# Fitting a minibinder to a glyoxalase-like protein

How can a small helical protein cover a surface that mixes oily side chains with charges and exposed backbone? Burying the oily parts is favorable, but any polar group cut off from water needs a new partner. Here the surface belongs to a bacterial glyoxalase-like domain-containing protein.

Target sequence: MTAPNQKRFGIDHPLVTVKDHASALEGYMKMGFAPSPVSYHPWGTVTSLMMFPDNFIELIGVDDPAKFGTNAVDGFCFGRQLDSFLSRDQEGIYLVALHSKNANADDEFLRNQGLKGQGRIDFRRKMTLPDGTPDEAVVSLGLFVDPELPDASNFICQQHRPELIWVPGWQNHRMASMASRQ

Starting binder: NSFIETLKKMNKIILEYRTNPDFTPEEALQEAEDYVEENPDDKDDDDDSGLLEAFAFILEVLQIAR

Here is the predicted structure of the unmutated complex.
Amino acid sequence: MTAPNQKRFGIDHPLVTVKDHASALEGYMKMGFAPSPVSYHPWGTVTSLMMFPDNFIELIGVDDPAKFGTNAVDGFCFGRQLDSFLSRDQEGIYLVALHSKNANADDEFLRNQGLKGQGRIDFRRKMTLPDGTPDEAVVSLGLFVDPELPDASNFICQQHRPELIWVPGWQNHRMASMASRQ
Amino acid sequence: NSFIETLKKMNKIILEYRTNPDFTPEEALQEAEDYVEENPDDKDDDDDSGLLEAFAFILEVLQIAR
């Protein structure tokens, strides 16, 4: 097992949200990133991951707007929030995921500490390993969109199959600016 | 709770960097460093080294993403 060395609520990954995923991905590759293959969320977004030993950058964009309403919790939908963010001519980080080893417990804990939460989302994401083998990431989230900072908020993220996320082959980037993270 | 306030501070820096063209990477880093200095970590769990490291990582990503 190649599990990362993660602390509870440490940075799991920022979501870098972009209008044109293919164009942005090309830009990241020109900067020297070696991203994971493109994959898709149930709520109509497309993603590529730039992995580091203990966290990653998620480059996320639009795939299928018809799915944006999927996985709604207390009025929150990842797809509709992403669409709203992009429609206001914004790009960049608007959500930062925090490590969790138990999304249910951590969701309850943070709510008890006073953080306003929308609820839990559980999903699976089909993906392809470097050798071409298909597999499926299994993820549990807890949403903490701050109503006073809706464009800069957090969620907790439990990766049930971290070996499918922190794949060594996706950590070999070719840029000096992030060398300390590689 | 100090953890929640730290999250809000990080998110405010993210928002300022994204929305204010005059907010430089150097200013964002300095604001983060000042916050960490003024709000000493809870030594009980030593994750405070991760706090400054977390700010630094997010700020580096913000610069890449611009």

Every structure and binding verdict below is computed rather than measured. Each mutant carries swaps in the binder and is compared with the baseline, the best design so far.

## Helix 1 and the tip of helix 4

N11 hydrogen-bonds to the target's N154 and A152 backbone. Is N11->T beneficial, detrimental or neutral? Strongly detrimental, by prediction. No reliable bound arrangement emerges; the shorter, branched threonine probably cannot bridge both partners.

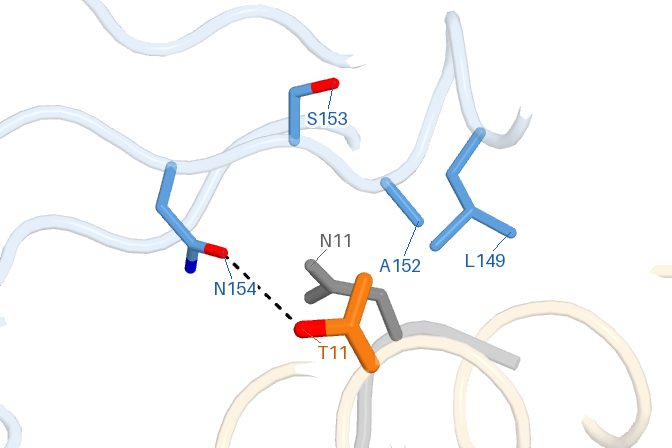
N11->T near target A152, S153 and N154, with the old side chain gray, the new one orange and target residues blue. Each close-up shows one of several predicted models, with close polar atoms joined by dashes; the description keeps to bonds found in a majority of the models.

I4 rests on target Q113, G114 and L115, while A65 grazes target V16 and Y28. What is the predicted consequence of I4->A with A65->Q? Essentially none. A4 keeps only target L115, and Q65 meets target V16. A new salt bridge from binder K8 to target E148 may offset lost packing.

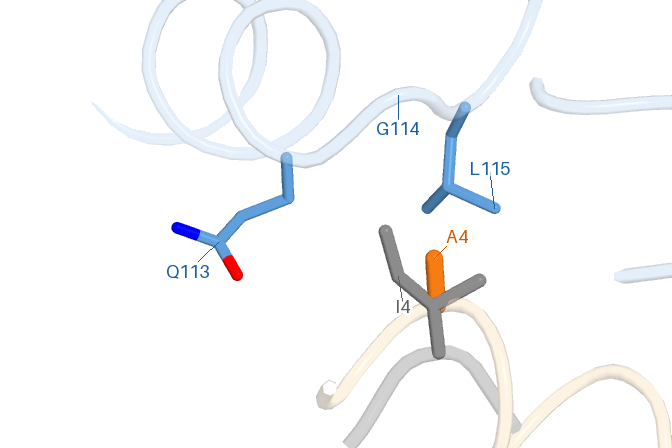
I4->A beside target Q113, G114 and L115.

L7 lies against target L98, and K8 skims target D146 and L149. Is L7->E with K8->E deleterious? Yes, severely so in the model, which finds no dependable pose. Burying a charge at position 7 or repelling the target's D146 could each be responsible.

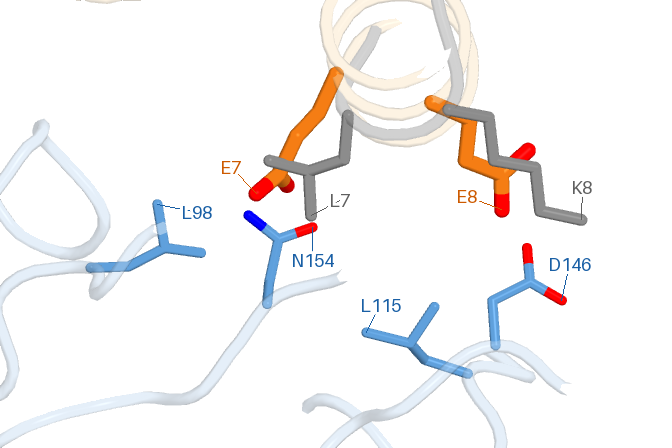
L7->E and K8->E overlaid on the earlier pose, near target L98, L115 and D146.

K12 touches target L149, L15 brushes the same loop, and A65 grazes target V16 and Y28. Do K12->F, L15->W and A65->N favor binding or disfavor it? Neither, the prediction suggests. W15 takes over target L149 and N65 hydrogen-bonds to target Y28, but binder I58 loses target I11, perhaps an even trade.

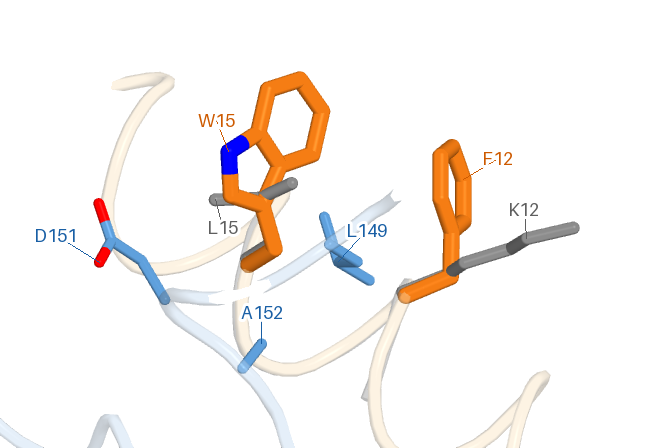
L15->W and K12->F beside target L149, D151 and A152.

## Around the target's P14 and I93

V61 sits against target P14, I57 and I93. How does V61->T alter the interaction? It is predicted to weaken. Threonine has a similar shape and keeps the same neighbors, so the likely cost is a hydroxyl in oily surroundings.

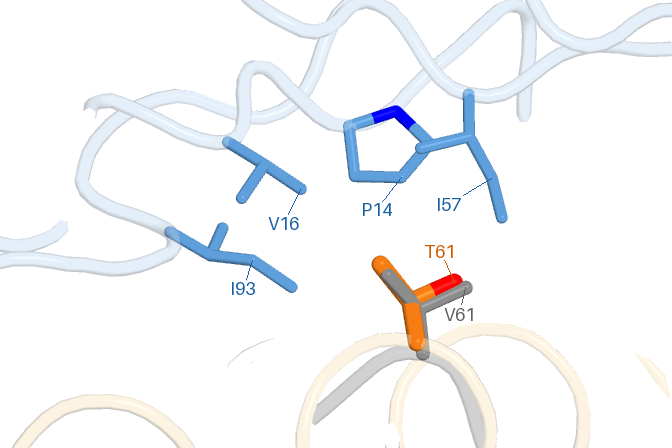
V61->T among target P14, V16, I57 and I93.

F3 covers target F9 and L110. Is F3->L beneficial, detrimental or neutral when paired with V61->N in the pocket just described? Detrimental, as modeled. L3 retains only target F9, and N61 only target I57. Polarity at 61 again looks unwelcome, though the smaller L3 may share the blame.

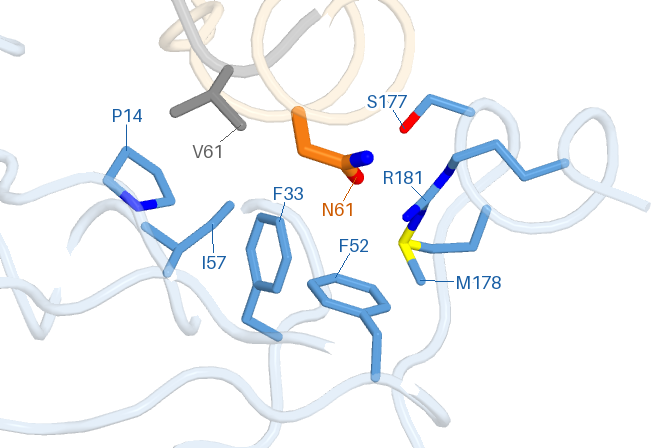
V61->N with target P14, F52, I57 and M178.

R18 lies on target F85 and hydrogen-bonds to target Q90 and the I93 and D151 backbones. D48 has no lasting partner, and I58 touches target I11, P14 and V96. What follows from R18->Q, D48->I and I58->V? Predicted improvement, and this mutant becomes the baseline. Q18 keeps the bond to target I93, and V58 keeps target V96. Binder D47 and E53 gain salt bridges to target R8 and K7, respectively. These may outweigh the lost packing, but no single swap can be credited.

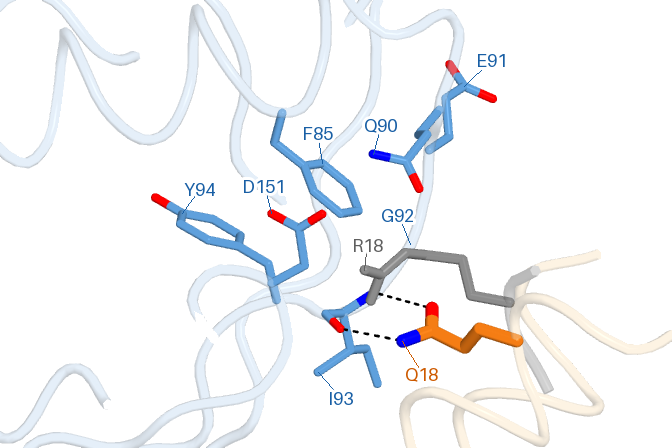
R18->Q near target F85, Q90, I93 and D151.

Q18 now bonds to the target's I93 backbone. Is Q18->K deleterious? No, it is computed to be advantageous, and it joins the baseline. Lysine reaches the backbones of both target I93 and D151, probably because its long, positively charged arm suits their carbonyl oxygens.

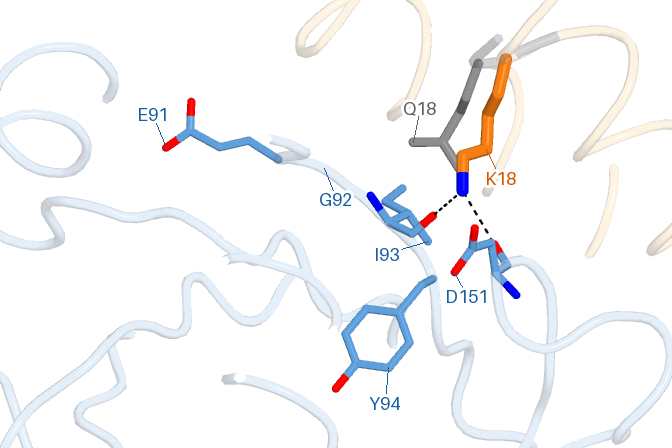
Q18->K beside target I93, Y94 and D151.

## Along helices 1 and 4

G50 hovers near target K7 and F9 through I11, while I64 contacts target Y28, M31 and M178. Do G50->N and I64->L favor binding or disfavor it? They favor it in the model, and both enter the baseline. N50 leans on target K7 and bonds to the target's R8 backbone, while L64 meets target F33 and M178. Binder S49 and E53 lose their links to target K7, but binder I14 and L15 settle onto the target's L149 to A152 loop. Either swap could underlie the gain.

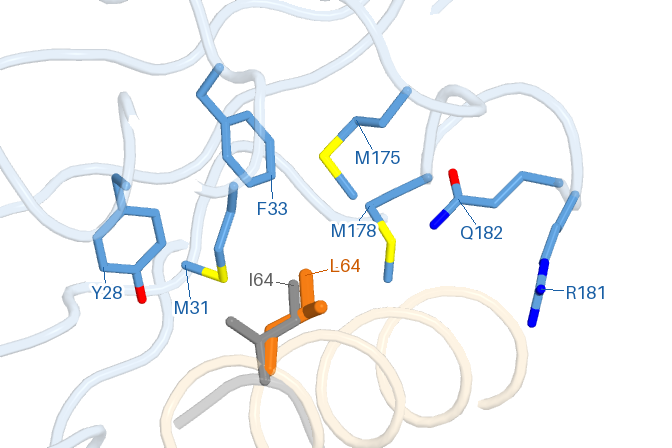
I64->L among target Y28, M31, F33 and M178.

F3 still covers target F9 and L110. How does F3->K change the interaction? Its predicted strength is about the same. Lysine shifts to target F109, suggesting room at this edge for a flexible chain to find another resting place.

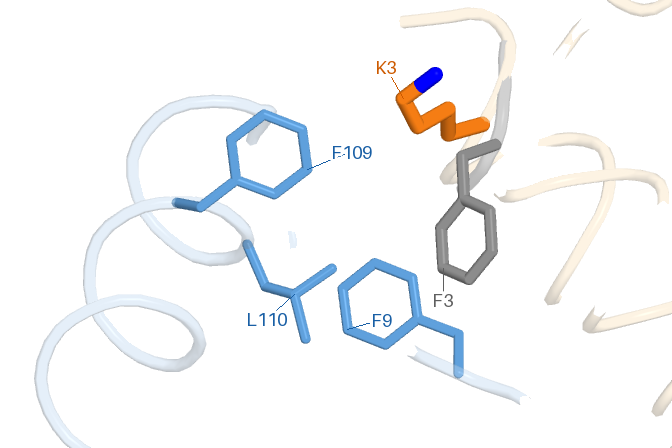
F3->K near target F9, F109 and L110.

I4 still spans target Q113 to L115. Is I4->A alone helpful, harmful or neutral? Neutral, by prediction. Alanine retains target Q113 and L115, and binder K8 again pairs with target E148. Bulk here seems dispensable.

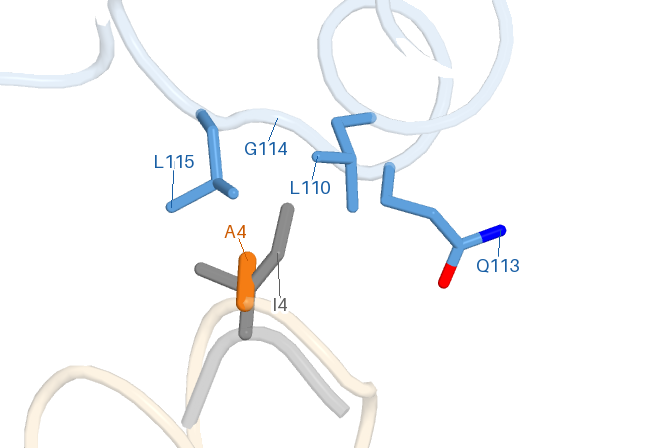
I4->A with target L110, Q113, G114 and L115.

K8 makes only glancing contact, whereas F57 nestles among target I11, P14, F52, N55, I57 and M178. What comes of K8->H with F57->N? A steep predicted decline. H8 gains target L149, but N57 keeps only target I11. Replacing a ring with a small amide in this largely hydrophobic pocket is the likelier cause.

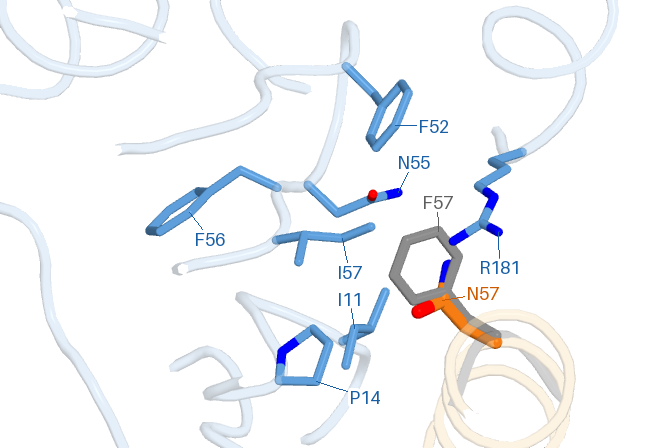
F57->N amid target I11, P14, F52, N55 and I57.

K12 touches target L149, and E33, on helix 2, has no regular target partner. Is K12->L with E33->Q deleterious? No, it is modeled as neutral. Q33 stays unengaged and L12 keeps the same neighbor, so the lysine's charge appears unnecessary.

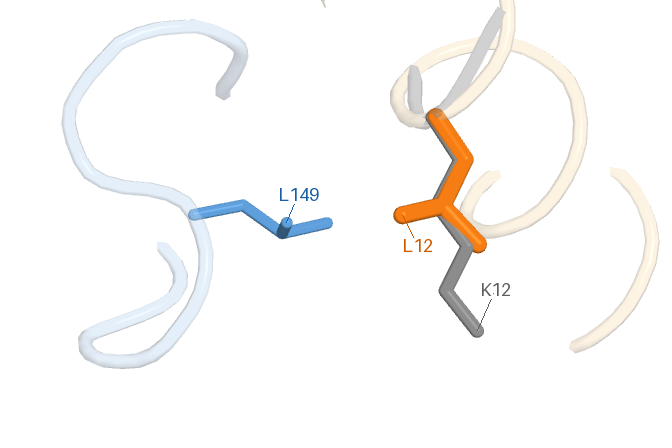
K12->L beside target L149.

L7 now contacts target N154, E53 grazes target Q182, and F57 fills its pocket. Do L7->M, E53->F and F57->M favor binding or disfavor it? The prediction is that they disfavor it. M7 adds target L115, F53 finds no stable partner, and M57 loses target I57 and M178. Methionine may fill the pocket less well than a ring, although its effect is not isolated.

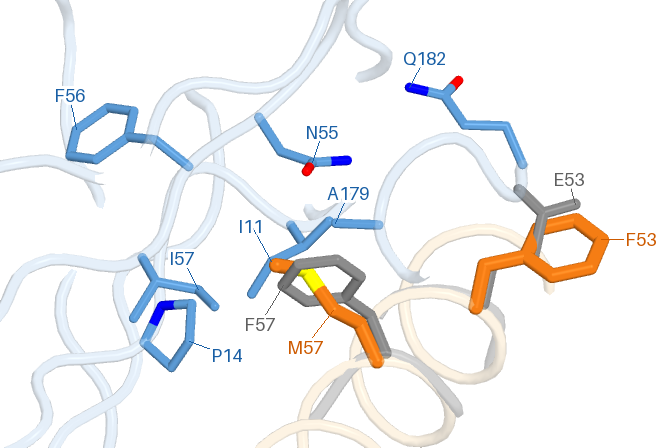
F57->M and E53->F with target I11, P14, I57 and Q182.

## Around the target's K7 to I11 loop

F3 rests on target F9 and L110, L7 on target N154, and N50 engages target K7 and R8. How do F3->Y, L7->V and N50->Y alter the interaction? It is greatly diminished in the model. Y3 keeps only target F9, V7 moves to target L98, and Y50 merely skims target G10. Losing the backbone bond at 50 plausibly adds to poorer packing.

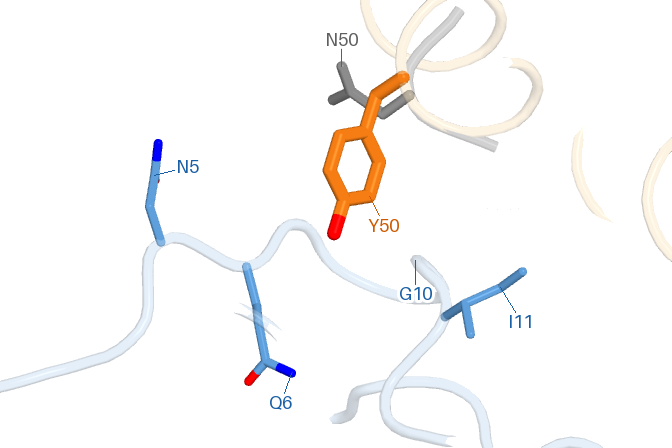
N50->Y near target Q6, G10 and I11, with the old binder overlaid on the new pose.

D47 forms a salt bridge with target R8 and touches target F9, while A65 scarcely reaches target Y28. Is D47->E with A65->M beneficial, detrimental or neutral? Neutral, as computed. E47 preserves both contacts and M65 reaches target V16, G92 and I93, but losses along helix 1 may cancel any gain.

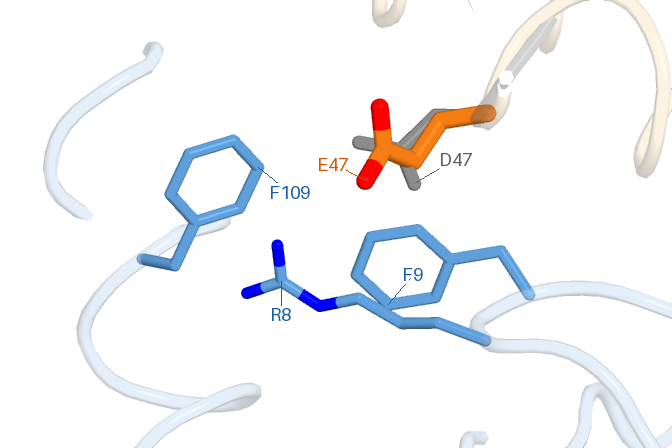
D47->E beside target R8, F9 and F109.

D47 and N50 hold the target's K7 and R8, and V61 meets target P14, I57 and I93. What results from D47->Y, N50->D and V61->T? A large predicted decline. Y47 trades the salt bridge to target R8 for a hydrogen bond, D50 trades its backbone bond for a salt bridge to target K7, and T61 keeps its neighbors. V61->T is unfavorable alone, and the other swaps probably deepen the loss.

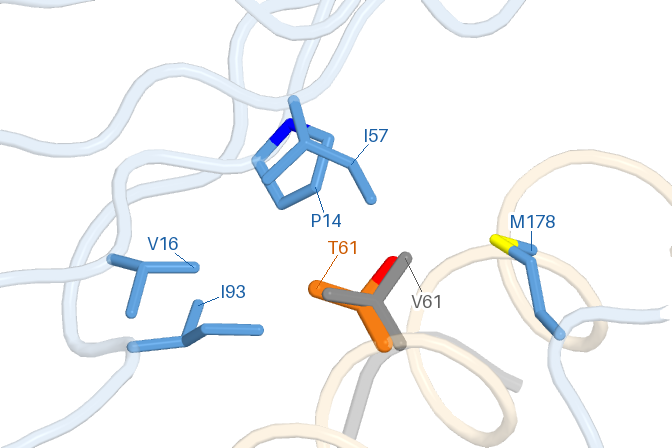
V61->T with target P14, I57, I93 and M178.

## The whole interface

Which design comes out best? The one carrying R18->K (by way of glutamine), D48->I, G50->N, I58->V and I64->L. It is predicted to bind far better than the start, with a confidently modeled interface.

Final binder: NSFIETLKKMNKIILEYKTNPDFTPEEALQEAEDYVEENPDDKDDDDISNLLEAFAFVLEVLQLAR

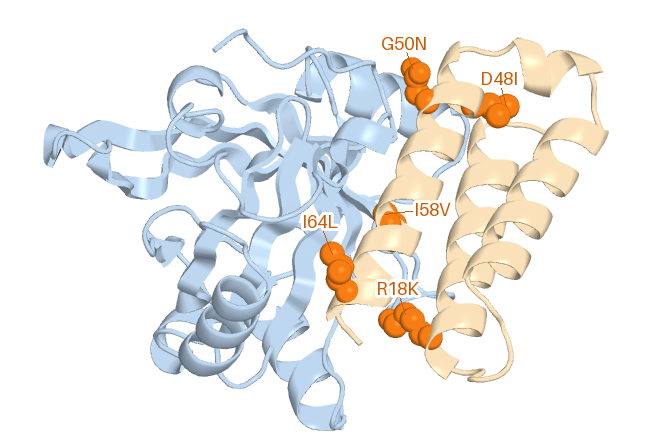
The final complex, with the target pale blue, the binder pale orange and side chains that differ from the start as orange spheres.

What does this target want from a binder? The predictions favor a hydrophobic face on helix 4, with an aromatic ring at 57 and a nonpolar valine at 61, flanked by V58, L62 and L64. Around it, they favor side chains that hydrogen-bond to the target's backbone: asparagine at 11, lysine at 18 and probably asparagine at 50. An acid at 47 suits target R8. Binder positions 3, 4, 12 and 65 tolerate change, and extra contacts at 65 bring no evident benefit.

The predictions argue against threonine at 11 and polar groups at 61. Less certainly, since the evidence comes from combined swaps, they also discourage acids at 7 and 8, removing the ring at 57, and giving up the backbone bond at 50.